Student: The target is a bacterial AMP-binding protein, with this sequence: IIIQKNDERLEKMICHIDDFLQKSVKKFPQKMLFKEMGGASITYKEFDDLSQKVASKLLNTLTPTFTQSPILIILPKSINTLISFFGVAKSGNFYTLLDEKMPLERIEKIIKVLKPKAFITSKSLNLKLDLPTLYTEDFESYERDEEALTKARL

The starting minibinder is: SRAAAIARLREWFQRHFPGVEPQADDDDMTEEDQFGTYFAMLEIIAPGDLSDEEEEALEEAEAQ

Co-folded model of the target and the binder:
Amino acid sequence: IIIQKNDERLEKMICHIDDFLQKSVKKFPQKMLFKEMGGASITYKEFDDLSQKVASKLLNTLTPTFTQSPILIILPKSINTLISFFGVAKSGNFYTLLDEKMPLERIEKIIKVLKPKAFITSKSLNLKLDLPTLYTEDFESYERDEEALTKARL
Amino acid sequence: SRAAAIARLREWFQRHFPGVEPQADDDDMTEEDQFGTYFAMLEIIAPGDLSDEEEEALEEAEAQ
Repeated sequence: IIIQKNDERLEKMICHIDDFLQKSVKKFPQKMLFKEMGGASITYKEFDDLSQKVASKLLNTLTPTFTQSPILIILPKSINTLISFFGVAKSGNFYTLLDEKMPLERIEKIIKVLKPKAFITSKSLNLKLDLPTLYTEDFESYERDEEALTKARL
Repeated sequence: SRAAAIARLREWFQRHFPGVEPQADDDDMTEEDQFGTYFAMLEIIAPGDLSDEEEEALEEAEAQ
């Protein structure tokens, strides 16, 4: 289980650390960033675009929008998980990753403690939780909101 | 050195995401560019611990 605790320091670092990735995206957008053993791959540009869409969707999920809040992620460790991490960071939030095989009873207990504002998962996992939910299968369909992304960095 | 730091970050990443390989695409990426990518990944992926308060609350919830 990866739990991204901490708080004000990590949240501040995450926002600034995305800047390191942005420099590489601008220099070589078409270079391959990740490859999965199953054959899926993604370039720097594609990764950044999808993470921006995820961040935009999170920022537009609730009114008023939320920042500095926990986002629950239940996904196998994959490129989509990495996109989700950077999407959460770009939205000014932080995440907790739980194992996709974790029993539902334990997930529900963690939710009571963590009180996440949103949930990121895959439709293939068939997890239904009482939270605003983003599905990895929908990432490409999300719209980028540059105004919201800019405000979240401030 | 920067090269040694990159090697450690790559090894760390592989332990956390064994099914995902970061692609150092080669000849025209400087060590600074590679380090920047891996550092961003370390800082975003590194596991955090629950606070003591959060751990206590979770333990109480599990006891119920």

Tutor: All the structures and binding effects here are computed, and none has been tested by experiment.

Student: What does the first step, F17R/P22D/D25H/A40M, do to the binder?

Tutor: It is predicted to be damaging, and the variant cannot be placed reliably on the target. In the starting binder, F17 rests against target K77, T81, L82 and F85, P22 against F34, and A40 against I17 and F86, while D25 has no stable partner. Bringing charges to largely hydrophobic contacts is a plausible cause, though no substitution is tested alone.

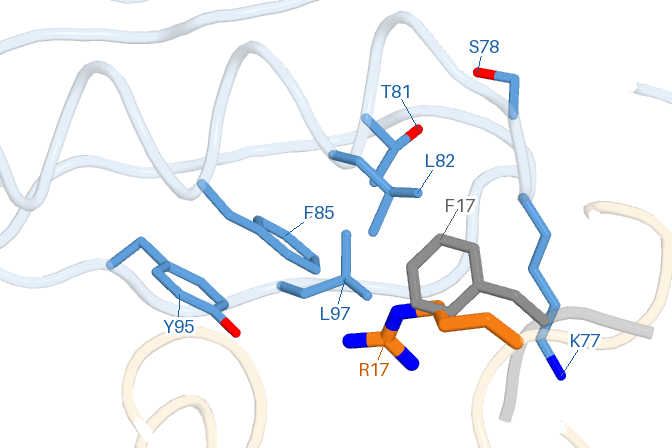
F17R is shown near target K77, T81, L82 and F85, with the old side chain gray, the new one orange and target residues blue. Here and below, any dashes link polar atoms that lie close in one sampled model; the text goes by what most predictions agree on, which may be fewer bonds.

Student: What about D26I/D28Y/M29W/A57M?

Tutor: Computed binding goes down, again without a trustworthy pose. Binder D26 and D28 originally form salt bridges with target K31, M29 lies against F28 and K31, and A57 grazes V113. Removing both acids and enlarging the loop's side chains may spoil its fit around that lysine. The starting design remains the current lead.

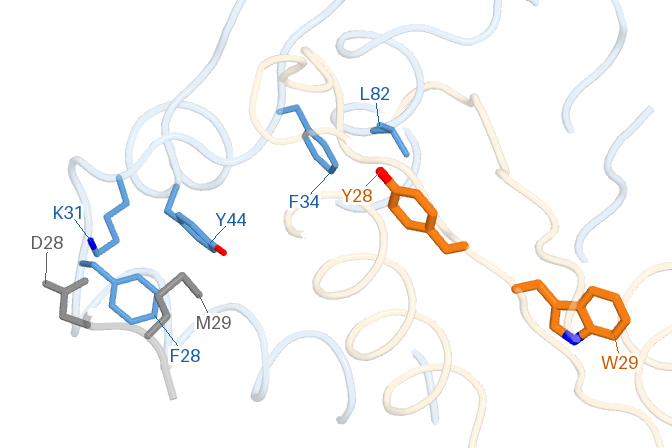
M29W and D28Y are overlaid on the earlier pose near target F28, K31 and Y44.

Student: And A24P?

Tutor: This is a better predicted binder and becomes the current lead. Binder A24 has no lasting contact, whereas proline, just past the binder's strand, meets target M32 and K35. Its neighbor Q23 trades packing against target M32, L33 and F34 for a hydrogen bond to Y44, and binder D25 gains a salt bridge to K31. Proline restricts the backbone, so it may steady this loop as well as add a nonpolar surface.

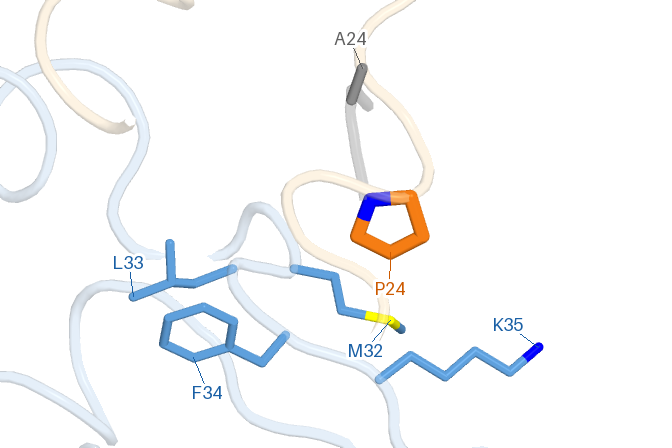
A24P is shown beside target M32, L33, F34 and K35, with the old binder overlaid on the new pose.

Student: With P24 in place, how does I44D/P47W fare?

Tutor: It is inferior by the score. I44, in the binder's second helix, sits against target I17, F85 and F86. Aspartate keeps the backbone hydrogen bond to target Y95 but loses F86. In the following loop, W47 reaches target R9 and M13, where proline has no stable contact. The likely cost is burying a charge among hydrophobic residues.

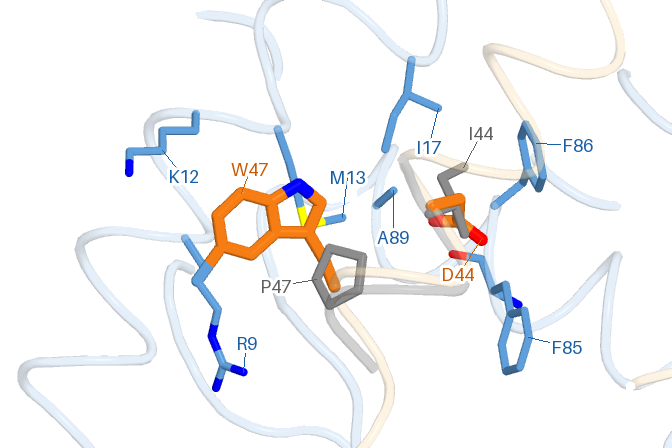
I44D and P47W are shown with target R9, M13, I17, F85 and F86.

Student: What happens with D25K/P47Y?

Tutor: The pair is predicted to be tolerated, with no clear gain, so the current lead stays. Binder Y47 contacts target R9, L10 and M13 and makes hydrogen bonds to K5 and the L10 backbone. K25 loses its predecessor's links to target K31, although binder D26 takes over the salt bridge. Gains and losses may cancel, or these contacts may matter little.

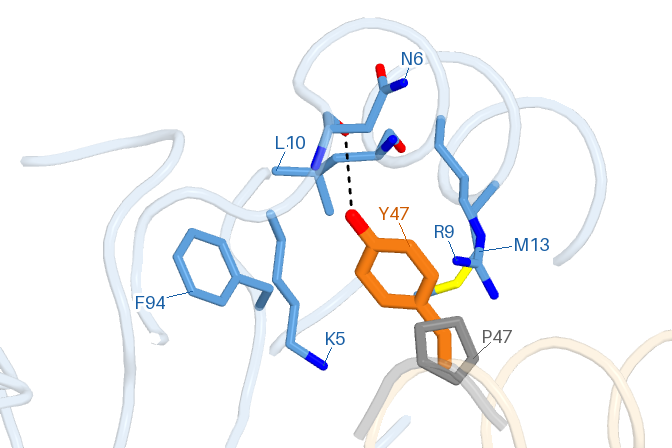
P47Y is shown among target K5, R9, L10 and M13.

Student: And E21H by itself?

Tutor: That gives a poorer predicted binder. Either residue pairs its backbone with target K35, so the direct contact does not explain the result. Nearby, however, binder P24 leaves target M32 and K35, and Q23 exchanges its bond to target Y44 for its earlier packing. The substitution may undo the arrangement that comes with A24P.

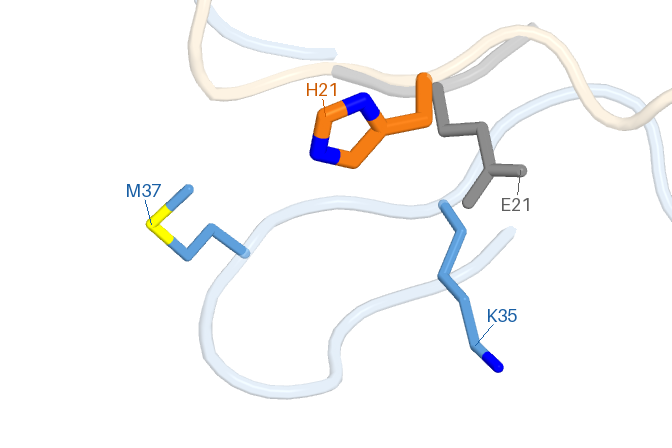
E21H is shown next to target K35 and M37.

Student: What does F17D/G19H/E21W/E43I do?

Tutor: Computed binding goes down sharply, and no dependable pose emerges. In the current lead, G19 and E21 pair their backbones with target M37 and K35, E43 touches I17, and F17 covers the patch around L82 and F85. Aspartate seems a poor replacement for that ring, and replacing glycine could strain the loop, but their effects cannot be separated.

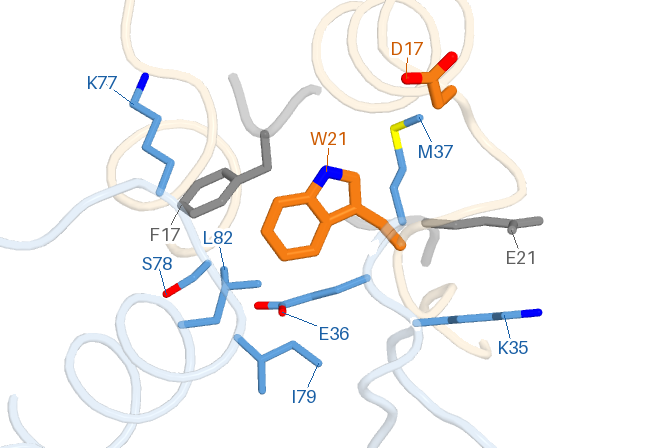
E21W and F17D are overlaid on the earlier pose near target K35, M37, K77 and L82.

Student: How about Q23L/I44V?

Tutor: This step is predicted to be advantageous, and both substitutions join P24 in the current lead. Binder L23 keeps the backbone bond to target L33 and lies against Y44 instead of hydrogen bonding to it. The smaller V44 holds target F85, F86 and Y95 but no longer reaches I17. Leucine may suit the tyrosine ring, though neither substitution can take the credit alone.

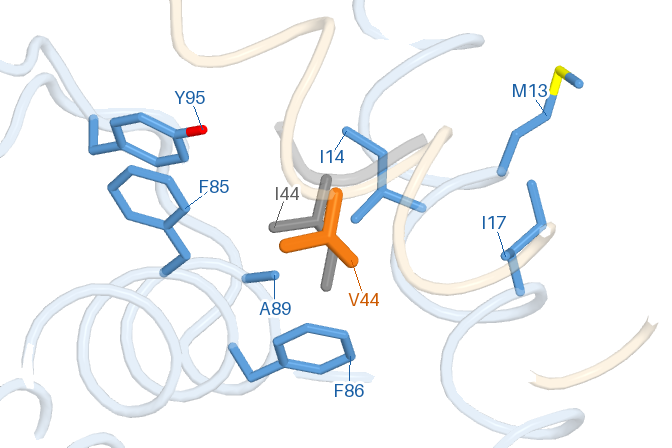
I44V is shown with target I17, F85, F86 and Y95.

Student: From there, what about F13V/F17Y/V44M/L50V?

Tutor: It is far inferior by the score. F13, in the binder's first helix, touches target F34 and L82, and valine reaches neither. Y17 retains target K77, T81 and L82 but loses F85. Meanwhile M44 adds target I17 and A89, and binder position 50 moves from T96 to I3. The lost aromatic packing probably outweighs these additions.

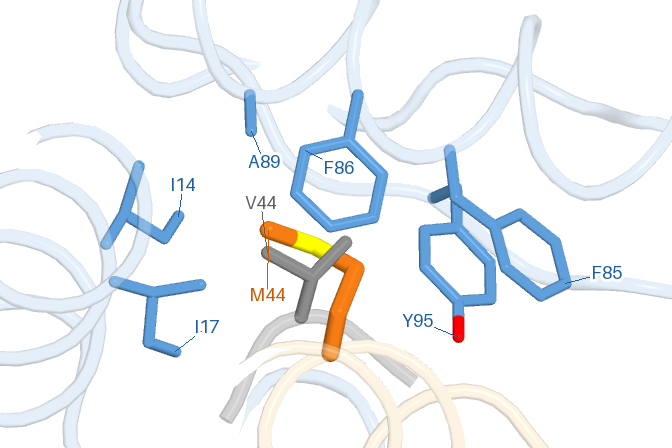
V44M is shown among target I17, F85, F86 and A89.

Student: And F17V/E21R/E54Q/A57I?

Tutor: The result is a much poorer predicted binder. Of the target residues under F17, valine keeps only L82. R21 preserves the backbone pairing with target K35, though it brings a positive charge near that lysine. In the binder's third helix, Q54 loses a salt bridge to target K5, and I57 finds no steady partner. Shrinking F17 is a reasonable suspect, since valine cannot span the same surface.

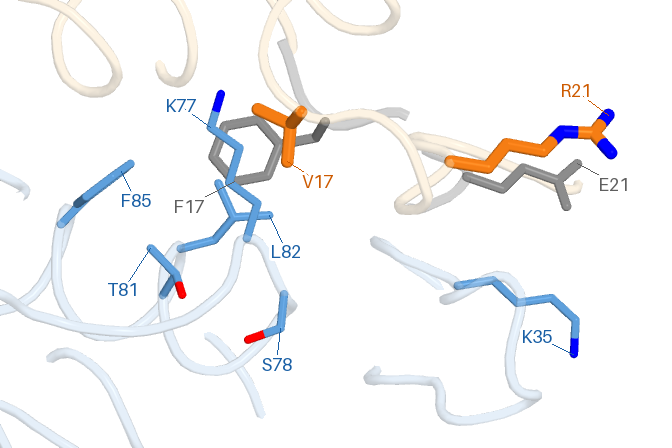
F17V and E21R are shown with target K35, K77, T81, L82 and F85.

Student: What comes of M41F/E43L?

Tutor: Computed binding is about unchanged, and the current lead stays. Binder F41 adds target L33 and F86 to methionine's contact with F34. L43 lies against target M13, I17 and F20, where glutamate only brushes I17. The helix appears to accommodate both hydrophobic side chains, but the contacts do not explain why the extra packing brings no benefit.

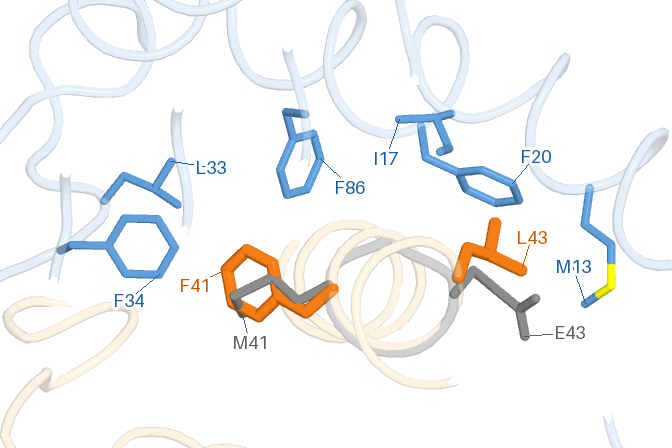
E43L and M41F are shown with target M13, I17, F20, L33, F34 and F86.

Student: How does P22I/L23A/A40E/S51T do?

Tutor: It is predicted to be strongly damaging. Binder I22 still touches target F34, and position 51 stays free, but A23 loses the packing against target Y44. Where A40 just grazes target I17 and F86, glutamate presses among I17, F20, L21 and F86. Despite a hydrogen bond to the L21 backbone, burying that charge is probably costly, and trimming binder L23 may add to the loss.

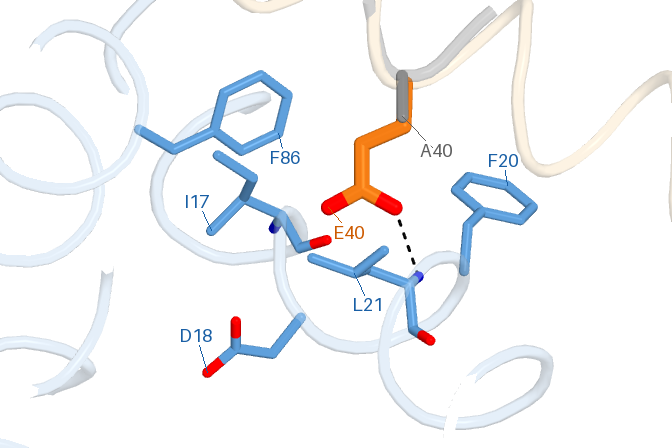
A40E is shown among target I17, F20, L21 and F86.

Student: What about P22M/P24V/F39Y/V44I?

Tutor: Computed binding goes down a long way. The pose shifts, V24 loses proline's contacts with target M32 and K35, and binder L23 leaves Y44. The other substitutions keep or extend their contacts: M22 touches target L33 and F34, Y39 stays on F20, and I44 adds I17 and A89. This fits the idea that P24 organizes the loop, without proving it.

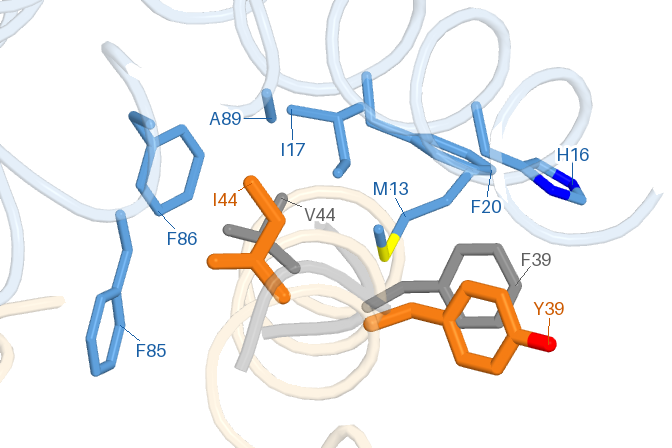
V44I and F39Y are shown with target I17, F20, F85, F86 and A89.

Student: And P22L/D28E/E43R/V44I?

Tutor: This variant is superior by the score and becomes the current lead. Binder L22 stays on target F34, R43 lies along M13 and I17, and the restored I44 regains I17. E28 gives up the salt bridge to target K31, but as the pose shifts, the backbone of binder D27 bonds to that lysine and M41 reaches F86. Arginine's long hydrocarbon stem may supply useful packing. V44I also appears in the previous step, with the opposite outcome, so the gain belongs to the combination.

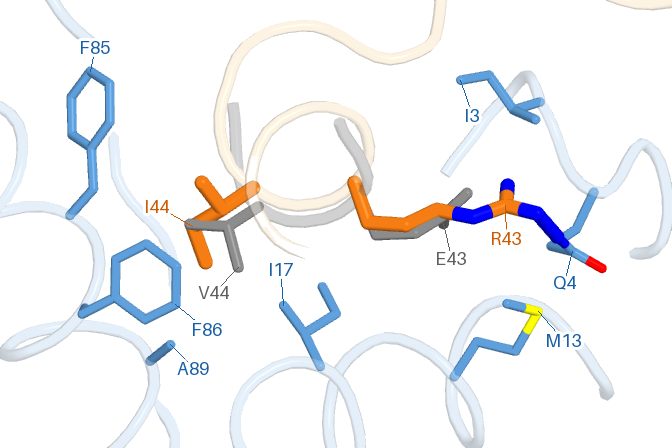
V44I and E43R are shown with target M13, I17, F85 and F86.

Student: What does M41E do to that design?

Tutor: It makes a far poorer predicted binder, with no reliable placement on the target. M41 normally nestles against target F34 and F86. Because this substitution comes alone, the effect can be assigned to position 41. Glutamate would presumably have to shed water beside those rings with nothing to balance its charge.

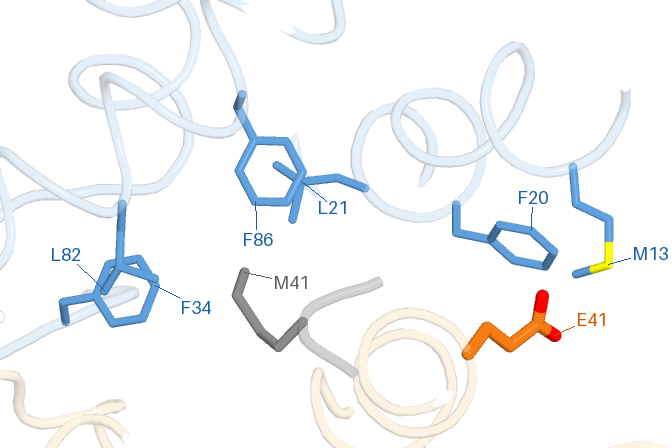
M41E is overlaid on the earlier pose near target F34, L82 and F86.

Student: And P18I/G19S/L42I/I45V?

Tutor: The step is predicted to be severely damaging, although the local contacts hardly explain why. Binder I18 still skims target M37, S19 keeps its backbone bond to M37 and adds a bond to K77, and position 42 has no steady partner. V45 retains target L82, F85 and Y95. Farther away, binder L23, P24 and D25 lose their contacts with target Y44, M32 and K31, respectively, so the harm may be indirect.

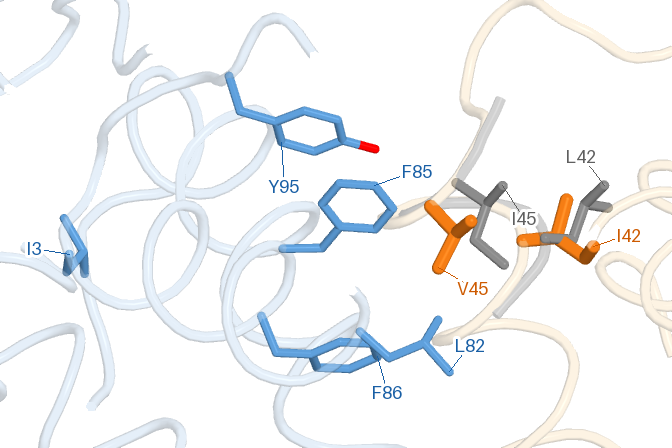
I45V and L42I are shown with target L82, F85, F86 and Y95.

Student: Which design is best overall?

Tutor: The one carrying P22L/Q23L/A24P/D28E/E43R, with position 44 back to isoleucine. It is a far better predicted binder than the start, and its interface is modeled with confidence. Its sequence is: SRAAAIARLREWFQRHFPGVELLPDDDEMTEEDQFGTYFAMLRIIAPGDLSDEEEEALEEAEAQ

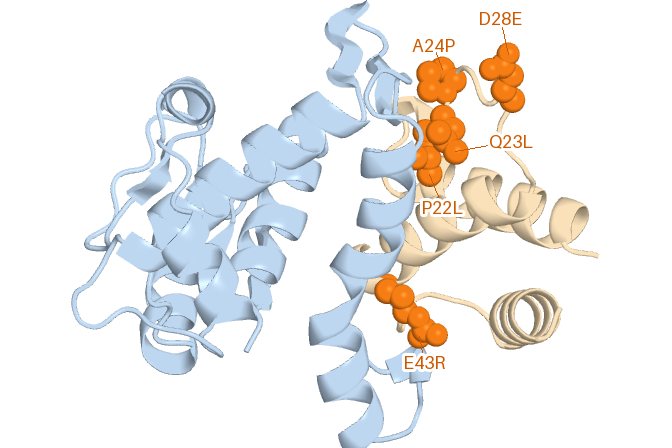
The whole final complex shows the target in pale blue, the binder in pale orange and the side chains that differ from the start as orange spheres.

Student: So what does this target want from a binder?

Tutor: The predictions favor hydrophobic cover for target F34, L82, F85 and F86. That comes from binder phenylalanines at 13 and 17, methionine or possibly phenylalanine at 41, isoleucine or valine at 44, and isoleucine at 45. They also favor backbone pairing from binder positions 19, 21 and 23 to target M37, K35 and L33, with G19 and E21 retained, leucine at 23 against target Y44, and proline at 24. The best combination adds L22 and R43 and keeps polar contacts with target K27 and K31.

They argue most clearly against glutamate at binder position 41 and histidine at 21. Grouped substitutions also suggest avoiding charges at 17, 40 and 44, smaller side chains at 13 and 17, and the loss of P24. Extra contacts, such as those from an aromatic residue at 47, are no guarantee of better computed binding.